Client: The target is a LysR family transcriptional regulator substrate-binding protein from Megasphaera.

Target sequence: MLPYLRRLIRDEDALLQYSAQIRGLTAGDIYIGSYFSVAANWLPQIIQAFQQAYPAVHVHIEECANKVMYDGLEEGRFDCCITTWRPFSGDWIPLCEDEMVMWLPENHPLARAEVYPLKQLCHESFIEPLPQQDTDVVRILKEEHISYETRYTAIDNYTTYRMVEAGLGVSMNNRLMTAQWQGRVAILPMDPPHTITIGIAIPSRDGASPAVKKFIHYVQQGISQILAPR

Starting binder: SEKRKMLNEYFDTTEEQGQQLLENGIAFAESVRKMIEKSSGEEREFLKKIYKEVRKIVKRMAKIFEKLKKDIAKQRKEKLALV

The predicted pose of the binder on its target:
Amino acid sequence: MLPYLRRLIRDEDALLQYSAQIRGLTAGDIYIGSYFSVAANWLPQIIQAFQQAYPAVHVHIEECANKVMYDGLEEGRFDCCITTWRPFSGDWIPLCEDEMVMWLPENHPLARAEVYPLKQLCHESFIEPLPQQDTDVVRILKEEHISYETRYTAIDNYTTYRMVEAGLGVSMNNRLMTAQWQGRVAILPMDPPHTITIGIAIPSRDGASPAVKKFIHYVQQGISQILAPR
Amino acid sequence: SEKRKMLNEYFDTTEEQGQQLLENGIAFAESVRKMIEKSSGEEREFLKKIYKEVRKIVKRMAKIFEKLKKDIAKQRKEKLALV
């Protein structure tokens, strides 16, 4: 019942947005789920620019894991998500790729190697971020048939990073995740290499409200500008 | 002209999107009404309260859509006169 009531309320707001648009005004509420590294590193400047252009739009951001984002899309909690790709019922707008990398303590025997062989994980204490959240981490380990011992789990990627820094084990995530972090953690490519696709997951691109369509444009332009050569 | 065709498509699409939103709301209200018919006791009374709130929302959506249609008609007339 609650997902259906939520969708009805969202539909009323979308209808108000169409009415405002015909009168020359972009207004309303939009609800966005975002993957952690995107929310931390890219969204603040994109949202700043968007809110200056459309001050009558209220942007609601939830930073969350993959499972929460895709469940939220299905349940009507999010109008769109900036996330990593999963099969789902809707439209996908790819934005970029990002490299998956290993996180090692600085004193790890392989800390200064050029690449970390994933098969080595069978000899490690592994720190698993966000257990049971359908993470890219778990998907890579399953795809590569890696035997590993989960010594610790954490509900937060930064906590995982700090646990690696303290020497409690090794972990992995996408390179963007640590862009602003300056801890004593060796970051290495993995072998075989893996990438994730970052994009926008939306129930229907054509059926999106006027404010959501404007926001998607700002996300596409903003990420393109961030990644563009100077 | 191509500009006239594009303007009419914009207005037609906007009206179609608005109508679909309203129709989805009406369909949901009917679904809740059918659930009430198959329920009893405390469940039925809870569903009746839900239905009352759903009807309020759908009624508001209907008023918004009627205004949208009027605004579209006005904007279509003004914009096509400039083409």
């Amino acid at each position: 019942m609650l997902p259906y009531l939520r969708r009805l309320i969202r539909d009323e707001d979308a209808l108000l947005q169409y009415s405002a648009q015909i009168r020359g005004l972009t207004a309303g509420d939009i609800y966005i789920g975002s993957y952690f590294s995107v929310a931390a590193n890219w969204l603040p400047q994109i949202i700043q620019a968007f809110q200056q252009a459309y001050p009558a739009v209220h942007v609601h951001i939830e930073e969350c894991a993959n499972k929460v984002m895709y469940d939220g899309l299905e349940e009507g909690r999010f109008d769109c998500c900036i996330t990593t790709w999963r099969p789902f019922s809707g439209d996908w707008i790819p934005l970029c790729e990002d490299e998956m990398v290993m996180w090692l303590p600085e004193n790890h025997p392989l800390a200064r190697a050029e690449v970390y062989p994933l098969k080595q994980l069978c000899h490690e204490s592994f720190i698993e971020p966000l257990p049971q959240q359908d993470t890219d981490v778990v998907r890579i380990l399953k795809e590569e048939h890696i035997s590993y011992e989960t010594r610790y789990t954490a509900i937060d990627n930064y906590t995982t990073y700090r646990m690696v820094e303290a020497g409690l084990g090794v972990s992995m995530n996408n390179r963007l995740m640590t862009a602003q972090w300056q801890g004593r953690v060796a970051i290495l490519p993995m072998d075989p290499p893996h990438t994730i696709t970052i994009g926008i997951a939306i129930p229907s691109r054509d059926g999106a409200s006027p404010a959501v369509k404007k926001f998607i444009h700002y996300v596409q332009q903003g990420i393109s500008q961030i990644l563009a050569p100077r | 002209s191509e500009k006239r065709k594009m303007l009419n498509e914009y207005f037609d699409t906007t009206e179609e999107q608005g109508q679909q939103l309203l129709e989805n709301g009406i369909a949901f209200a009917e679904s809740v009404r059918k659930m009430i018919e198959k329920s009893s006791g405390e469940e039925r009374e809870f569903l009746k309260k839900i239905y009352k709130e759903v009807r309020k929302i759908v009624k508001r959506m209907a008023k918004i859509f009627e205004k949208l249609k009027k605004d579209i008609a006005k904007q279509r007339k003004e914009k096509l006169a400039l083409v």

Consultant: All the structures and outcomes here are model-based predictions, untested by experiment.

Client: Do the binder mutations Ile57Thr, Val58Ala and Phe65Met improve binding?

Consultant: Yes, predicted binding improves, making this the running best. On the binder's second helix, Thr57 still meets target Leu8 and Glu12, Met65 still meets target Leu15, and Ala58 gives up a faint touch on target Leu8. Threonine may suit a partly polar spot, but such similar contacts don't explain the gain.

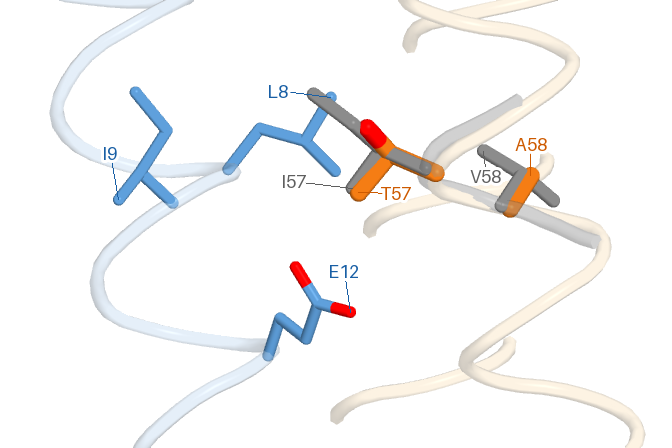
Ile57Thr and Val58Ala near target Leu8 and Glu12, with old side chains gray, new ones orange and target residues blue. Only one of the repeated predictions is pictured each time, with dashes for its possible hydrogen bonds; the discussion ignores those that don't recur across predictions.

Client: Will the target be bound less tightly after Phe11His, Leu21Arg and Ile64Thr?

Consultant: Yes, less tightly in the prediction, and the binder docks differently. Leu21, on its first helix, lay against target Asp11, Ala14, Leu15 and Tyr18; Arg21 instead forms a salt bridge with target Glu12. His11 moves from target Ile22 to Met1, and Thr64 leaves target Leu15 and Leu16. Losing hydrophobic side chains probably undermines the original fit.

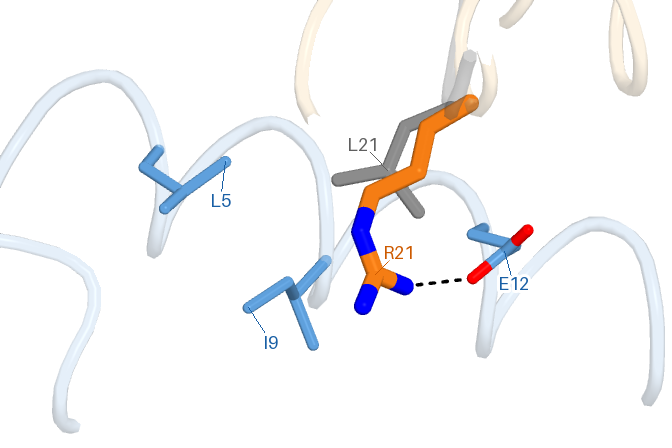
Leu21Arg near target Ile9 and Glu12, with the old binder overlaid on the variant's pose.

Client: What do Leu21Tyr, Phe28Ala and Ile64Val do to the strength of the complex?

Consultant: Nothing notable is predicted, so the running best stands. Tyr21 loses target Leu15 but hydrogen-bonds to the backbone of target Gly207, and Val64 keeps isoleucine's contacts. Phe28 covered target Met1, Tyr4, Leu5 and Leu8, whereas Ala28 only grazes Tyr4 and Leu8. A gain and a loss may cancel.

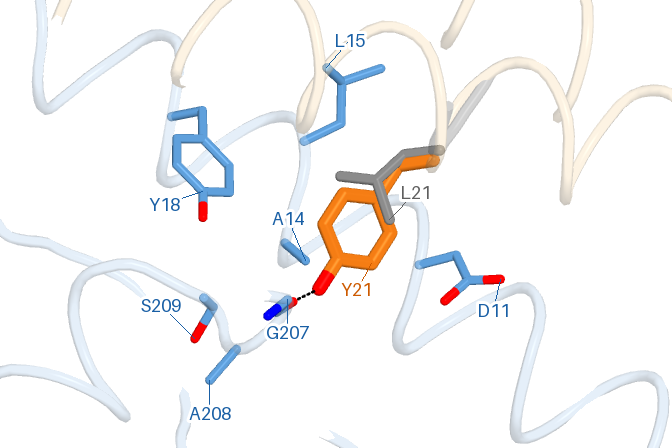
Leu21Tyr beside target Asp11, Ala14, Tyr18 and Gly207.

Client: True or false: Thr14Asn, Gln17Met, Leu21Phe and Ile72Ser would boost affinity.

Consultant: True, predicted affinity goes up, and this becomes the running best. Asn14 keeps target Tyr18 and Ile22 while adding a hydrogen bond to target Gln21. Met17 stays on target Tyr18, trading a backbone hydrogen bond with target Asp206 for contact with Gly207. Phe21 covers target Asp11, Ala14 and Tyr18 but not Leu15, and Ser72 still touches target Ile22. The new bond and snugger packing around that tyrosine may help, though no single mutation can be credited.

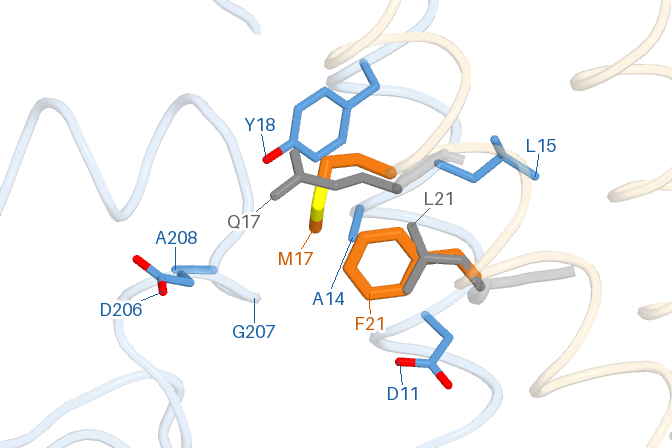
Leu21Phe and Gln17Met around target Ala14, Tyr18 and Gly207.

Client: Is Met17Ser, Phe28Ala, Ile64Arg and Leu68Ala a gain, a loss or neutral?

Consultant: A large predicted loss, with no reliable placement for the binder. Ile64 rested on target Leu15 and Leu16, and Leu68 on target Tyr18, Ser19 and Ile22. Putting charge there while shrinking Leu68, Met17 and Phe28 probably removes too much hydrophobic surface.

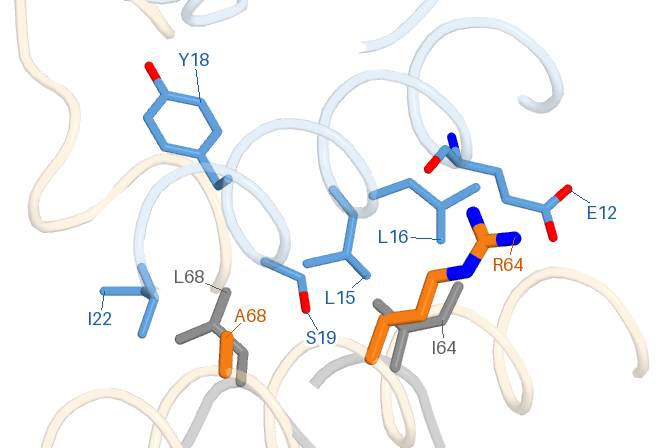
Ile64Arg and Leu68Ala overlaid on the earlier pose, near target Leu15, Leu16, Tyr18 and Ile22.

Client: Do Tyr10Gly, Phe11Glu and Lys67Glu improve binding?

Consultant: No, predicted binding is far worse, and the docking is uncertain. Glu67 might have eased Lys67's repulsion from target Arg23. However, Glu11 puts charge where phenylalanine covered target Ile22, and although Tyr10 only brushed target Gln21, glycine could loosen the binder's helix.

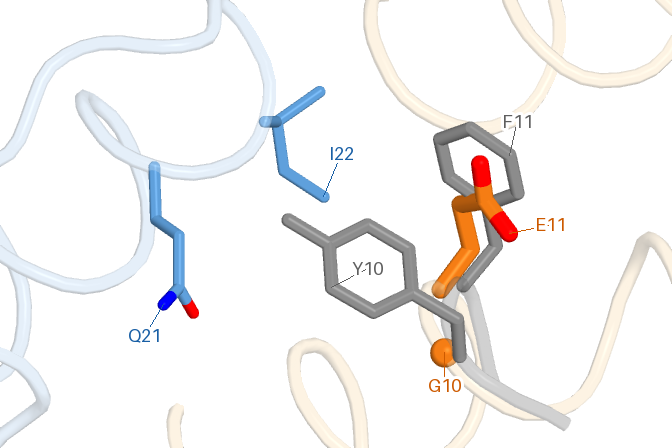
Phe11Glu and Tyr10Gly near target Gln21 and Ile22.

Client: Will the target be held less tightly after Asn14Tyr, Thr57Tyr and Ser72Ile?

Consultant: Yes, far less tightly by prediction, with no dependable arrangement emerging. Tyrosines may be too bulky where Asn14 bonded to target Gln21 and Thr57 fitted against target Leu8 and Glu12. Ile72 is less suspect, having sat beside target Ile22 in earlier designs.

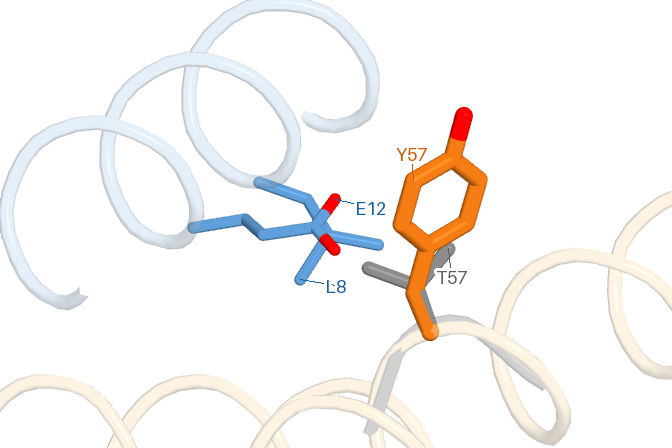
Thr57Tyr overlaid on the earlier pose, beside target Leu8 and Glu12.

Client: How do Phe21Glu, Phe28Leu and Leu68Trp affect the complex?

Consultant: They are predicted to weaken it greatly, leaving its geometry unresolved. Glu21 would replace a ring with negative charge beside target Asp11, and Trp68 may crowd leucine's place by target Tyr18 and Ile22. Leu28 also offers less cover for the start of the target helix.

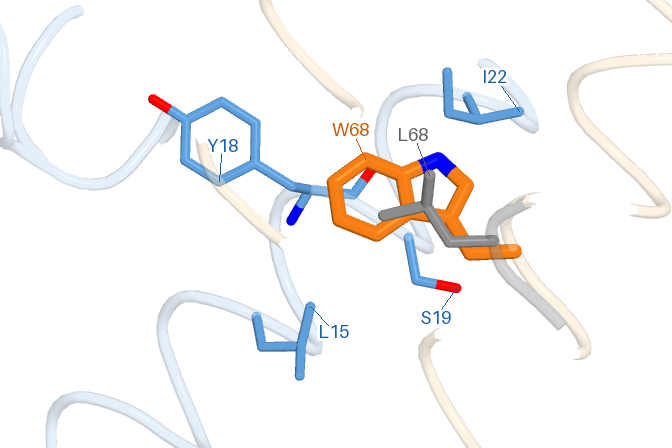
Leu68Trp overlaid on the earlier pose, among target Leu15, Tyr18, Ser19 and Ile22.

Client: True or false: Asn14Thr, Met17Pro and Ser72Ile would raise affinity.

Consultant: False; expected affinity falls sharply. Thr14 keeps target Tyr18 but loses Ile22 and the bond to Gln21. Pro17 loses target Gly207, while Ile72 stays on target Ile22. Since Thr14 and Ile72 were in the starting binder, helix-disrupting proline is the likeliest cause.

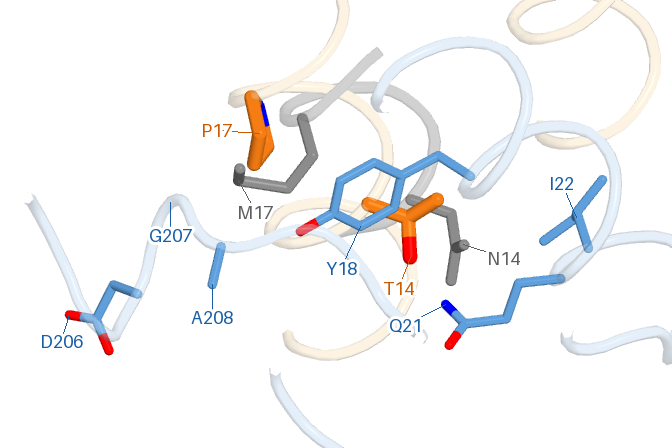
Asn14Thr and Met17Pro near target Tyr18, Gln21, Ile22 and Gly207.

Client: How would you label Asn14Tyr, Gly18Val, Phe28Trp and Asp71His?

Consultant: As a large computed loss, without a trustworthy binding mode. Every side chain grows, including at binder Gly18, which just skimmed target Leu15, so crowding is plausible. The variant also gives up Asn14's bonding amide and the charge with which Asp71 paired with target Arg23.

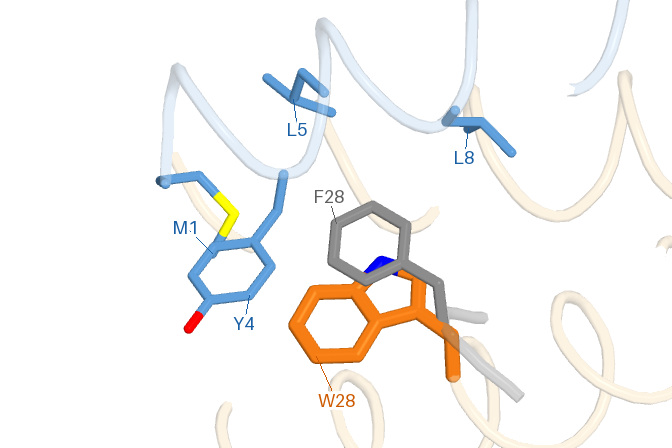
Phe28Trp overlaid on the earlier pose, by target Met1, Tyr4, Leu5 and Leu8.

Client: Do Phe11Met, Leu47Asn and Val54Leu improve binding?

Consultant: No, they make modelled binding much worse. Met11 keeps target Ile22, and Asn47, like leucine, hardly reaches target Met1. Leu54 extends from target Leu8 to Leu5, but binder Phe28 loses both leucines and binder Ile50 loses Leu5. The longer side chain may displace its neighbors.

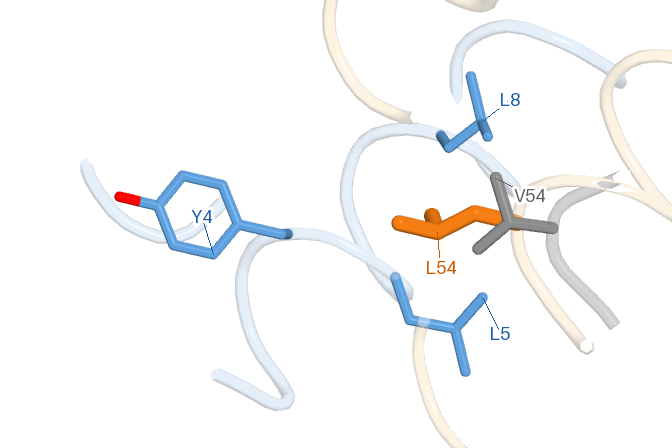
Val54Leu beside target Tyr4, Leu5 and Leu8.

Client: Will the target be bound less tightly after Phe11Met, Phe21Thr and Asp71Glu?

Consultant: Yes, much less tightly, the predictions say. Thr21 retains target Asp11 but loses Ala14 and Tyr18, probably being too short. Glu71 touches target Ile22 and Arg23 without aspartate's salt bridge, while Met11 still meets target Ile22.

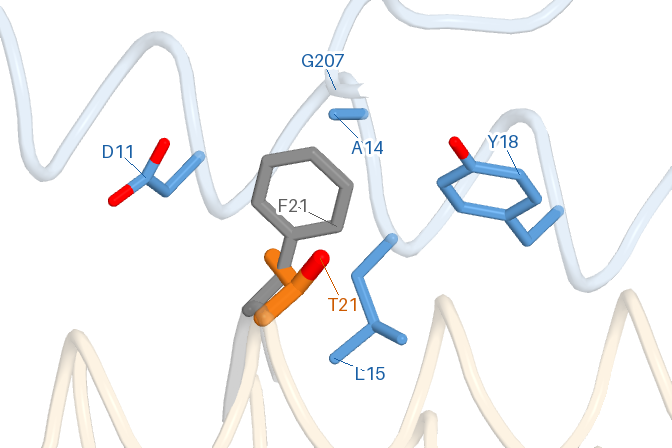
Phe21Thr near target Asp11, Ala14 and Tyr18.

Client: What do Phe21Met, Leu47Arg, Leu68Phe and Gln75Met do to the complex?

Consultant: They weaken it in the prediction. Met21 exchanges target Tyr18 for Leu15, Phe68 adds target Leu15, and Arg47 makes fuller contact with target Met1. But Met75 slackens glutamine's contact with target Ile22, and binder Ser72 loses that residue. Perhaps the added contacts cost the fit nearby.

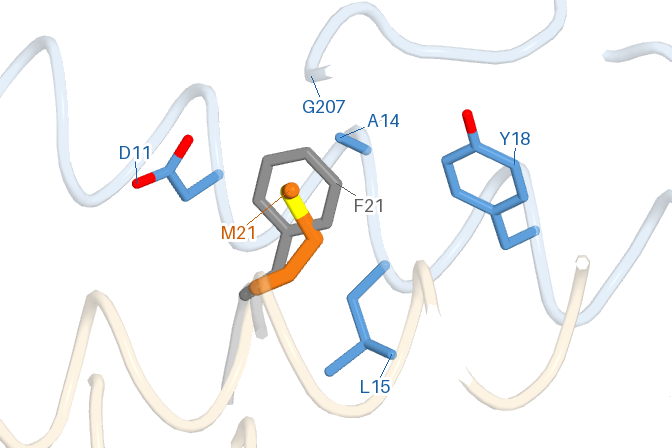
Phe21Met among target Asp11, Ala14, Leu15 and Tyr18.

Client: True or false: Phe21Arg, Phe28Gln, Leu68Phe and Asp71Tyr would boost affinity.

Consultant: False; predicted affinity drops steeply, and the binder is repositioned. Arg21 again pairs with target Glu12, and Gln28 shifts to target Leu15. Phe68 and Tyr71 leave the region around target Ile22 and Arg23 for that around Tyr4. Both Arg21 variants dock differently, suggesting that this charge favors another placement.

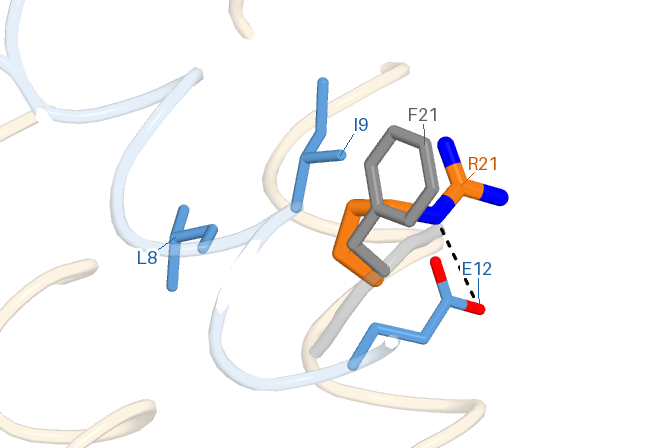
Phe21Arg near target Leu8, Ile9 and Glu12, with the old binder overlaid on the variant's pose.

Client: Is Met17Gln, Phe21Leu, Ile64Thr and Ser72Ile a gain, a loss or neutral?

Consultant: A predicted loss. Gln17 loses target Gly207, Leu21 regains target Leu15, and Ile72 keeps target Ile22. These are returns to starting residues, so they may undo part of the earlier gain. Thr64 still meets target Leu15 and Leu16, but with less hydrophobic surface.

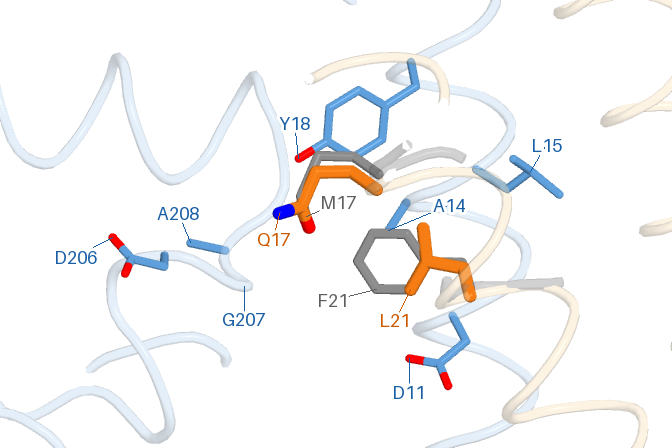
Phe21Leu and Met17Gln around target Leu15, Tyr18 and Gly207.

Client: Do Phe11Tyr, Met17Arg, Phe28Tyr and Asp71Glu improve binding?

Consultant: No, computed binding is far worse. Tyr11 keeps target Ile22, but Tyr28 holds only target Leu8, losing Met1, Tyr4 and Leu5. Arg17 bonds to the backbone of target Asp206 yet brings positive charge near target Lys213. Glu71 again lacks the salt bridge to target Arg23. Any of these could contribute.

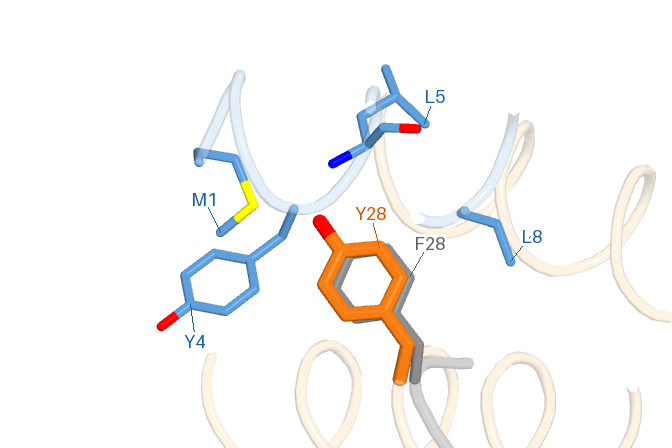
Phe28Tyr by target Met1, Tyr4, Leu5 and Leu8.

Client: Which design is best overall?

Consultant: The one carrying Ile57Thr, Val58Ala and Phe65Met plus Thr14Asn, Gln17Met, Leu21Phe and Ile72Ser. It is predicted to bind far better than the start, with a confidently modelled interface.

Final binder: SEKRKMLNEYFDTNEEMGQQFLENGIAFAESVRKMIEKSSGEEREFLKKIYKEVRKTAKRMAKIMEKLKKDSAKQRKEKLALV

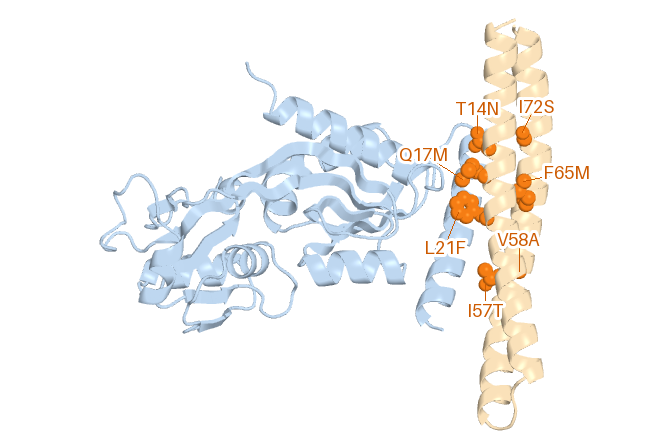
The whole final complex, with the target pale blue, the binder pale orange and side chains that differ from the start as orange spheres.

Client: What does this target want from a binder?

Consultant: The predictions favor two helices laying hydrophobic side chains along the target's N-terminal helix. On the first, that means Phe11 against target Ile22, Met17 and an aromatic residue at 21 around target Tyr18, and Phe28 over target Tyr4, Leu5 and Leu8, although alanine there was tolerated alongside Tyr21 and Val64. On the second, it means modestly sized Val54 and Thr57 at target Leu8, Met61 and Ile64 at target Leu15, and Leu68 by target Tyr18 and Ile22.

The favored polar pairings are binder Asn14 with target Gln21, binder Arg60 with target Glu12, and binder Asp71 with target Arg23. The predictions argue against charge at binder positions 11, 21 and 64, proline or glycine introduced into the first helix, extra bulk at 14, 54 or 68, and replacing Asp71. Because mutations came in groups, each of these preferences is an inference.